How does a small helical protein hold on to a surface that mixes charged groups, histidines and scattered hydrophobic side chains, many of them on loops? Polar groups that give up water need new partners, and nonpolar ones need a close fit. That is the problem posed by this site on a DUF4431 domain-containing protein from an Acidobacteriota bacterium.

Target sequence: MSMKTHARLFMLILFLFALTAEASAQENCLSYDTDGVQLTGTVSKKTFPGPPNYESIRRGDKPETYWILHLTKPICTAASGDNDAEKNVTDLQLILTEKQFALYRNFIGKRARVTGKLLHAITGHHHTPVLMEVTGIT

Starting minibinder, 78 residues: GLSEEELKELLREYVKKVIKYKDADNDIIRYYVKEIIEEIKEYGNIDDFLNAMDEKQLRKYLKYILRAEELIKKVLEN

All structures and outcomes here are computed, so however reasonable they look, none has been measured. The binder meets the target with helices 2 and 4. Every edit is to the binder, and each candidate is compared with the baseline, the best design so far.

## Candidate 1: E42D

Problem: Binder E42, on helix 2, rests against target P51 and hydrogen-bonds to target Y54 and H125. What does shortening it with E42D do?

Solution: The candidate ranks about the same, and the baseline stays. D42 keeps the same partners, which suggests that a carboxylate can serve them from either length of side chain.

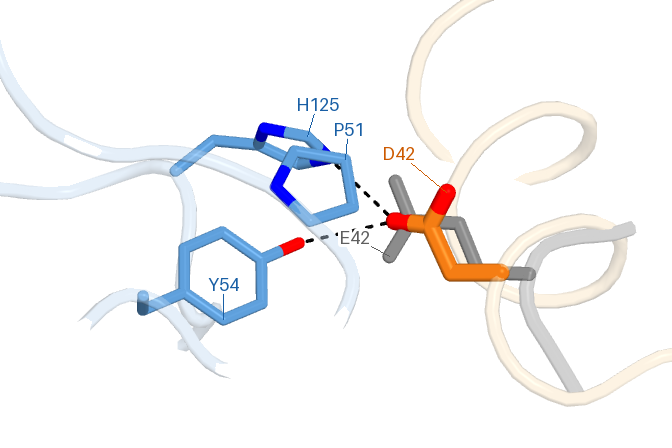
E42D beside target P51, Y54 and H125, with the old side chain gray, the new one orange and the target's residues blue. Dashes in these pictures mark polar contacts in a single prediction; the description keeps to bonds found in a majority of the models.

## Candidate 2: K60E

Problem: On helix 4, binder K60 lies against target D82 and hydrogen-bonds to target H120 and the backbone of A121. How does the charge reversal K60E fare?

Solution: Predicted binding is weaker, and the edit is dropped. The binder cannot be placed reliably. Glutamate probably fails to replace lysine as a hydrogen-bond donor, and it would bring negative charge near target D82.

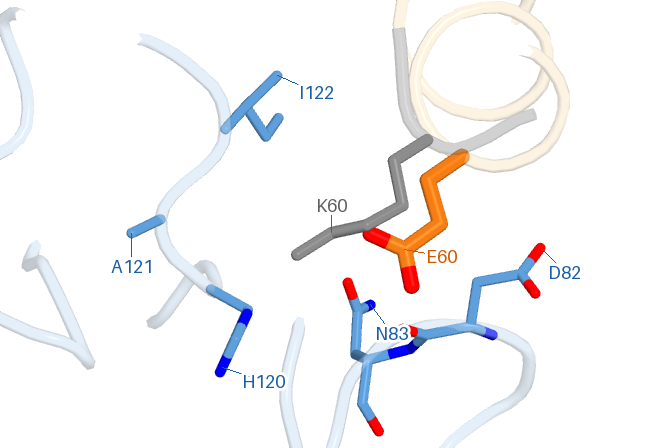
K60E laid onto the earlier design's pose, near target D82, H120 and A121.

## Candidate 3: D27V

Problem: Binder D27, on helix 2, touches target T97 and K99. What happens when D27V makes this position nonpolar?

Solution: The candidate is inferior by the score and is set aside. Its position on the target is uncertain. Valine cannot complement a hydroxyl or a positive charge, and its branched shape is poorly suited to a helix, so either could contribute.

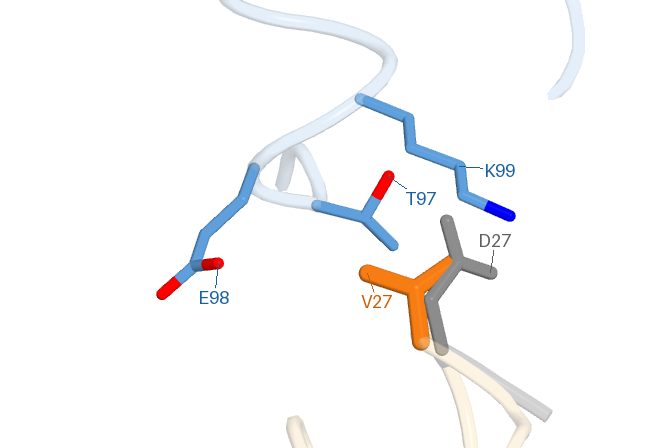
D27V laid onto the earlier design's pose, near target T97, E98 and K99.

## Candidate 4: E42L

Problem: Binder E42 combines contact with target P51 and hydrogen bonds to target Y54 and H125. What follows from the hydrophobic edit E42L?

Solution: This candidate ranks worse and is not kept. No dependable complex emerges. Leucine could still cover a proline but cannot form side-chain hydrogen bonds, so, taken with E42D, the result points to the carboxylate as the useful part.

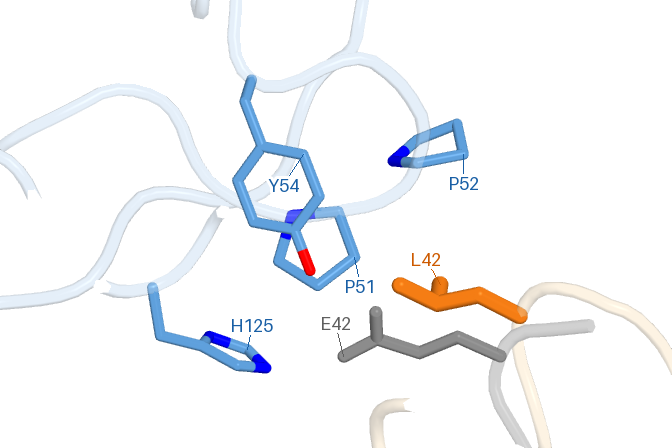
E42L with target P51, P52, Y54 and H125.

## Candidate 5: I28N

Problem: Binder I28, on helix 2, sits against target T97 and E133. How does the polar edit I28N compare?

Solution: Predicted binding is essentially unchanged, so the baseline stands. N28 only grazes target T97. Elsewhere, binder E39 gains a hydrogen bond to target H125, while binder Y32 no longer presses against target E133. The isoleucine's contacts seem to be dispensable or easily offset.

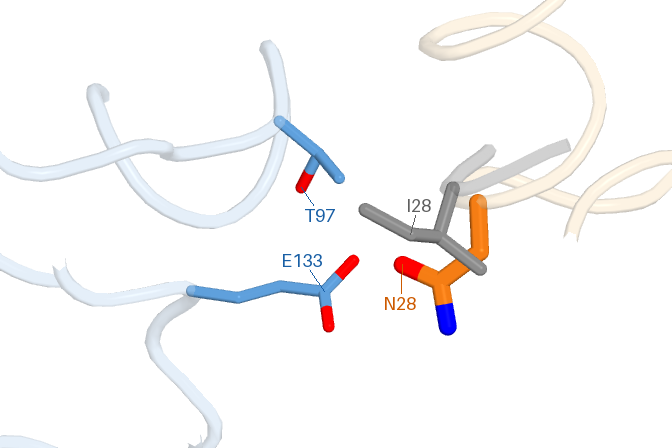
I28N with target T97 and E133.

## Candidate 6: D27E

Problem: D27E keeps the charge of binder D27, which touches target T97 and K99, and adds one methylene. What does the extra reach do?

Solution: The design ranks worse, and aspartate stays. The model gives no trustworthy placement. Charge alone is apparently not enough here, and the longer side chain may hold its carboxylate in a less suitable spot.

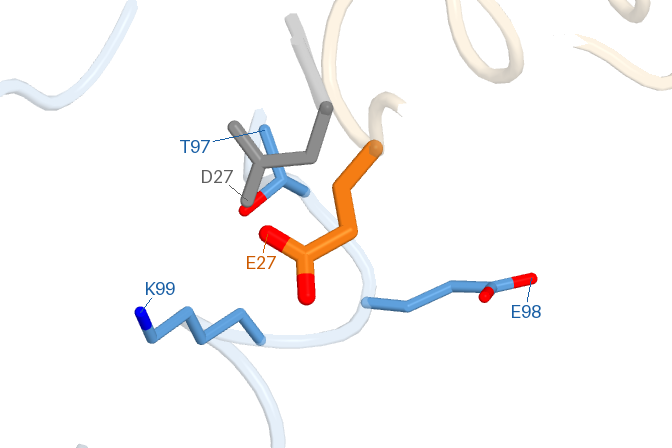
D27E with target T97, E98 and K99.

## Candidate 7: I40V

Problem: Binder I40 is on helix 2 but has no lasting contact with the target. What comes of trimming it with I40V?

Solution: The two designs are about level by the score, and the edit is not adopted. V40 also stays clear of the target, and the binder seems to tolerate losing this methyl group.

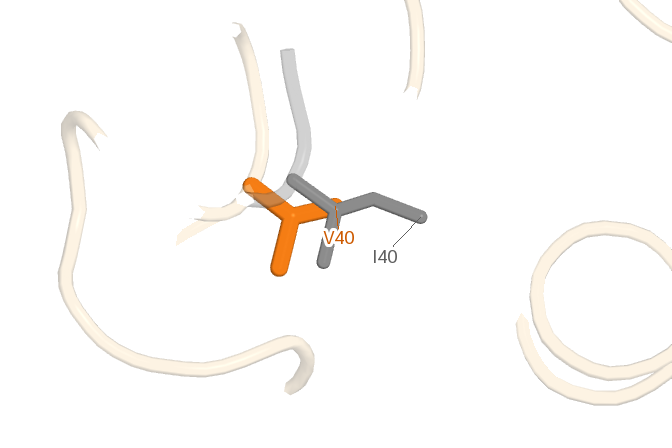
I40V, with no target residue close enough to be drawn.

## Candidate 8: K60H

Problem: Binder K60 reaches past target D82, touching it, and hydrogen-bonds to target H120 and the A121 backbone. How does K60H perform?

Solution: Predicted binding is weaker, and lysine is retained. The docking is unresolved. Histidine can donate a hydrogen bond, but it is shorter, stiffer and mostly neutral. Together with K60E, this suggests a need for lysine's long reach and positive tip.

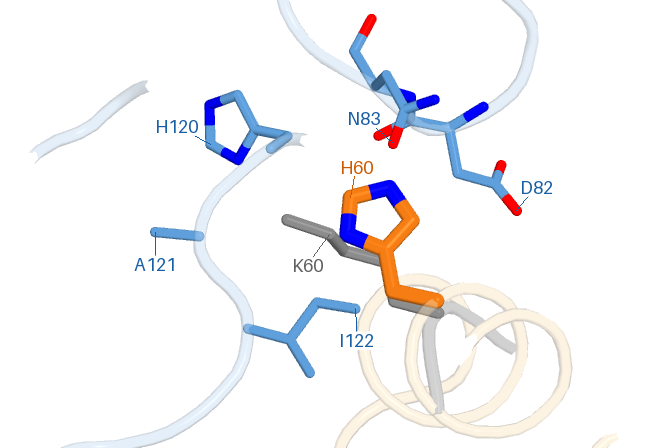
K60H with target D82, N83, H120, A121 and I122.

## Candidate 9: Y32K

Problem: Binder Y32, on helix 2, leans on target E133 and hydrogen-bonds to it. What changes with Y32K?

Solution: The candidate is superior by the score and becomes the baseline. K32 forms a salt bridge with target E133, and a full positive charge plausibly suits this strand's carboxylate better than a hydroxyl does.

Other contacts shift too. Binder E39 gains a hydrogen bond to target T123, and binder Q57 gains one to the target's I122 backbone. Binder R67 gives up its own salt bridge to E133 but also escapes the like charge of target K117, so the benefit may be spread across the interface.

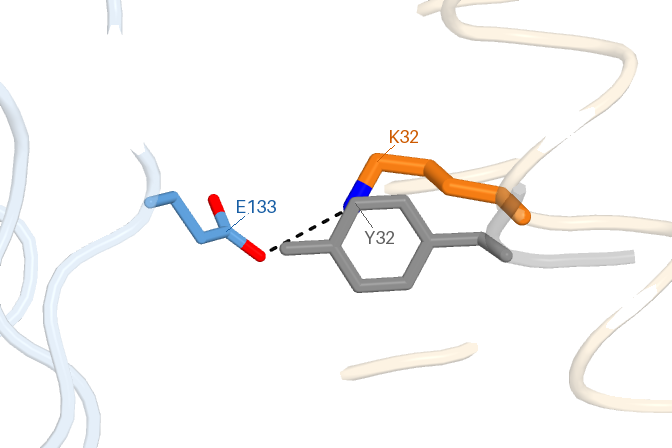
Y32K with target E133.

## Candidate 10: D27N

Problem: In the new baseline, binder D27 touches target T97 and K99, hydrogen-bonding to T97 and the K99 backbone. What is the effect of D27N, similar in size but uncharged?

Solution: Predicted binding is much weaker, and the edit is discarded. The binder finds no well-defined position. An amide accepts hydrogen bonds less strongly than a carboxylate and offers no countercharge to target K99, which likely accounts for the loss.

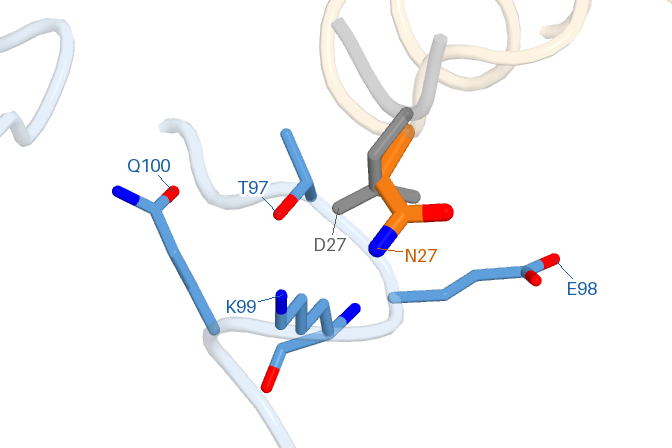
D27N with target T97, E98, K99 and Q100.

## Candidate 11: D27E

Problem: With K32 in place, binder D27 hydrogen-bonds to target T97 and the K99 backbone. How does D27E behave in this setting?

Solution: It ranks far worse, leaving the baseline as it is. Again the complex is poorly determined. Valine, asparagine and glutamate all fall short, so the position appears to need both aspartate's charge and its short length.

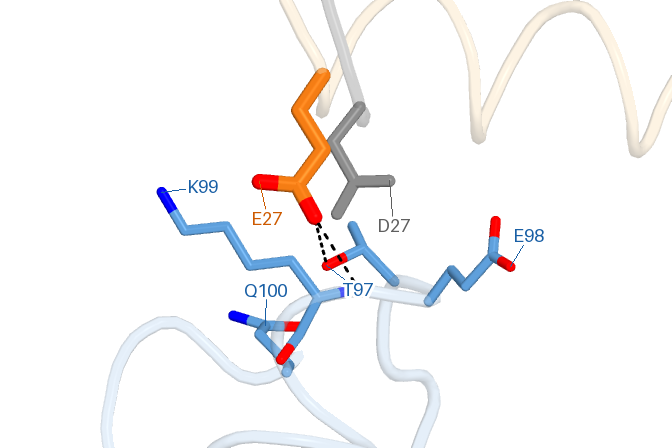
D27E with target T97, E98, K99 and Q100.

## Candidate 12: E39D and E42Y

Problem: On helix 2, binder E39 hydrogen-bonds to target T123 and touches H125, while binder E42 meets target P51, Y54 and H125. What do E39D and E42Y do together?

Solution: The pair is far inferior by the score, and neither edit is kept. No reliable arrangement is found. D39 may fall short of target T123, and Y42 replaces a carboxylate with a bulky ring, but their effects cannot be separated.

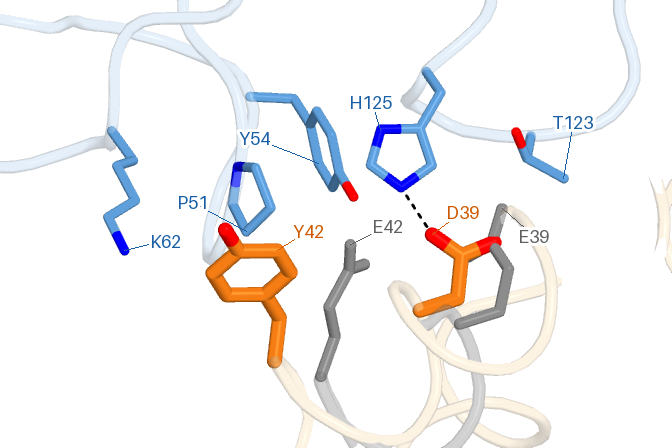
E42Y and E39D with target P51, Y54, T123 and H125.

## Candidate 13: I37L and E55D

Problem: Neither binder I37, on helix 2, nor binder E55, on helix 4, stays in contact with the target. What results from combining I37L and E55D?

Solution: Predicted binding is stronger, and both edits enter the baseline. The new residues also make no lasting target contact. Binder K60 now nestles against target H120, while binder I28 largely lets go of target T97. A subtle adjustment of the helices is possible, but the contacts do not really explain the gain, and neither edit can be credited alone.

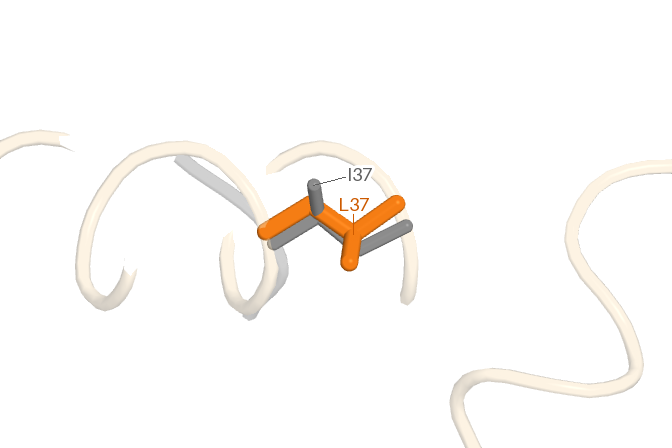
I37L, with the old binder laid onto the new pose and no target residue close enough to be drawn.

## Candidate 14: E42L and K56P

Problem: Binder E42 touches target P51 and hydrogen-bonds to Y54 and H125. Binder K56, on helix 4, lies against target D82 and forms a salt bridge with D84. How do E42L and K56P fare together?

Solution: The candidate ranks far worse and is dropped. Its binding mode is unclear. E42L is already unfavorable alone in the starting design. Proline removes a positive charge and may also distort helix 4, though its share of the loss is unknown.

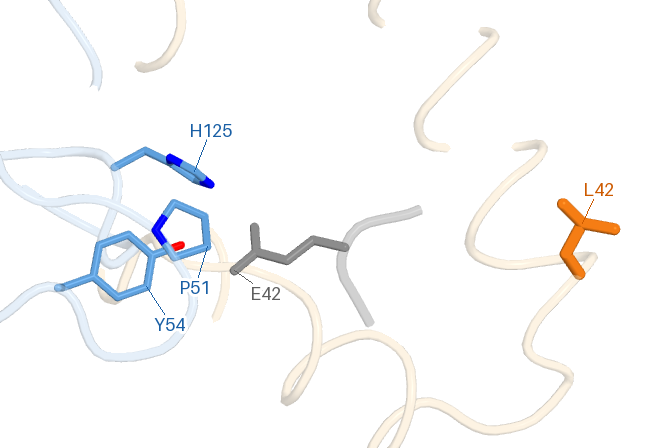
E42L laid onto the earlier design's pose, near target P51, Y54 and H125.

## Candidate 15: I28L

Problem: Binder I28 now only brushes target T97. What does swapping it for its isomer, I28L, do?

Solution: Predicted binding is much weaker, so isoleucine remains. The model cannot settle on a placement. The contacts offer no explanation, especially as asparagine is tolerated here in the starting design. Leucine's shape may fit poorly, but that is a guess.

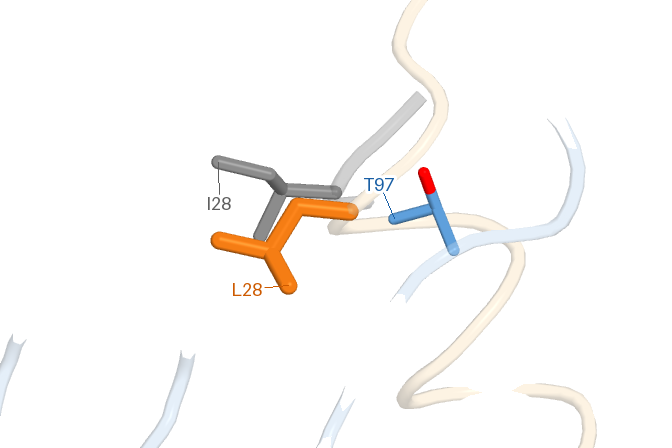
I28L with target T97.

## Candidate 16: K32Y

Problem: Binder K32 forms a salt bridge with target E133. What happens when K32Y restores the original tyrosine, now alongside L37 and D55?

Solution: The candidate is far inferior by the score, and K32 stays. The binder's position becomes uncertain. Tyrosine does support a modelled complex in the starting design, so context matters, but both directions of this swap favor a positive charge facing target E133.

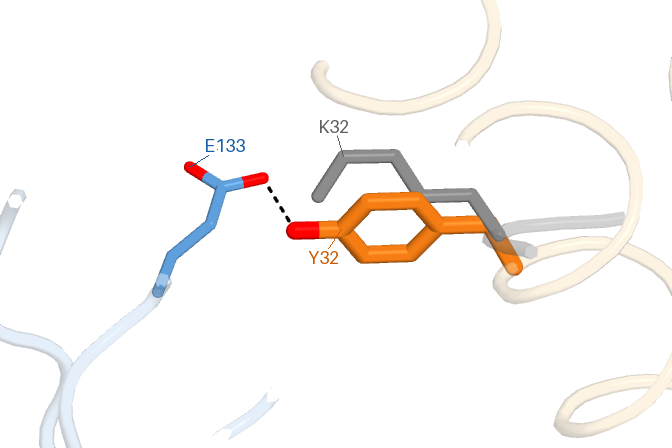
K32Y with target E133.

## Candidate 17: L66Y

Problem: Binder L66, on helix 4, makes no persistent contact with the target. What is the effect of the larger side chain in L66Y?

Solution: This design ranks far worse and is set aside. It yields no convincing complex. No contact of L66 accounts for this, though the ring might disturb how the binder's own helices fit together.

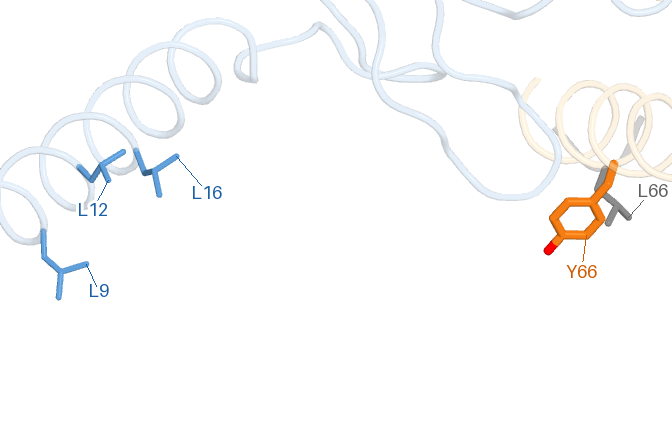
L66Y with target L9, L12 and L16.

## Candidate 18: Y31L

Problem: Binder Y31, on helix 2, rests on target I95. How does the smaller, aliphatic replacement Y31L compare?

Solution: Predicted binding is much stronger, and this candidate becomes the baseline. L31 sits against target T97. Binder D27 loses its hydrogen bond to T97 but gains a salt bridge with target K99, and binder E39 lies less closely against target T123. Leucine may fit the threonine's methyl group while letting this end of the helix settle into a better charge pairing.

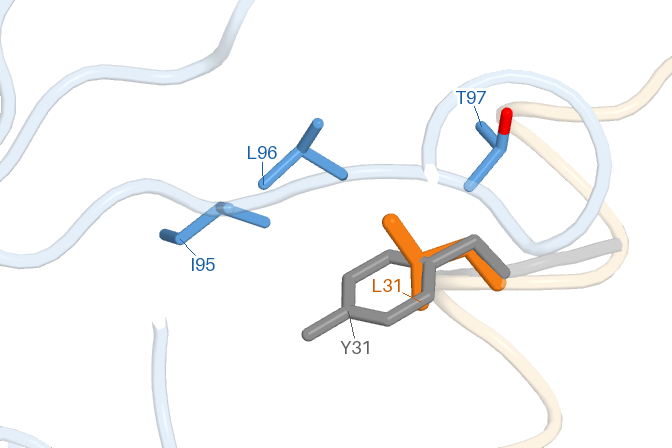
Y31L with target I95, L96 and T97.

## Candidate 19: R59I

Problem: Binder R59, on helix 4, lies along target D82 and forms a salt bridge with it. What comes of R59I?

Solution: The candidate ranks far worse, and arginine is kept. No placement can be trusted. Isoleucine probably leaves the target's acidic loop short of a partner, and nonpolar bulk is a poor substitute beside a carboxylate.

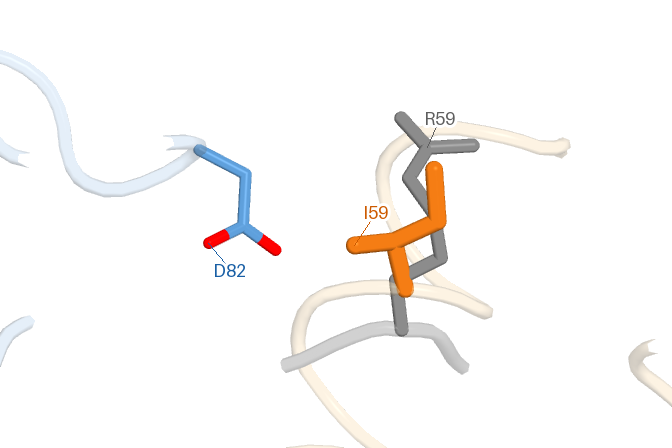
R59I with target D82.

## What this target wants

The best design is candidate 18, carrying Y31L, Y32K, I37L and E55D. It ranks far better than the start, and its interface is predicted with confidence.

Final sequence: GLSEEELKELLREYVKKVIKYKDADNDIIRLKVKEILEEIKEYGNIDDFLNAMDDKQLRKYLKYILRAEELIKKVLEN

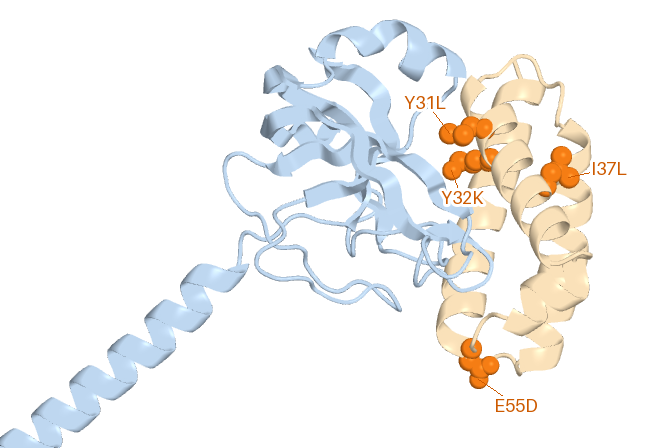
The whole final complex, with the target pale blue, the binder pale orange and the side chains that differ from the start as orange spheres.

The predictions favor well-placed charges with modest hydrophobic contact. On binder helix 2, they favor aspartate at 27 facing target K99, leucine at 31 against target T97, and lysine at 32 paired with target E133. Position 42 suits a carboxylate, long or short, near target P51 and H125. Binder E39 adds a hydrogen bond to target T123, and binder K34 pairs with target E98, though neither is tested alone.

On helix 4, the predictions favor positive side chains toward the target's acidic loop: R59 for target D82, and K60 reaching on to target H120 and the A121 backbone. In the modelled complex, binder K56 also pairs with target D84, binder R67 pairs with target D33, and binder Y61 and Y64 cover target I122. The contributions of these contacts are not isolated.

The predictions argue against neutralizing or lengthening D27, putting leucine in place of E42, and removing the positive charge at 32, 59 or 60. They also call for care at binder positions with little or no target contact, since I28L and L66Y rank far worse while I37L and E55D together rank better.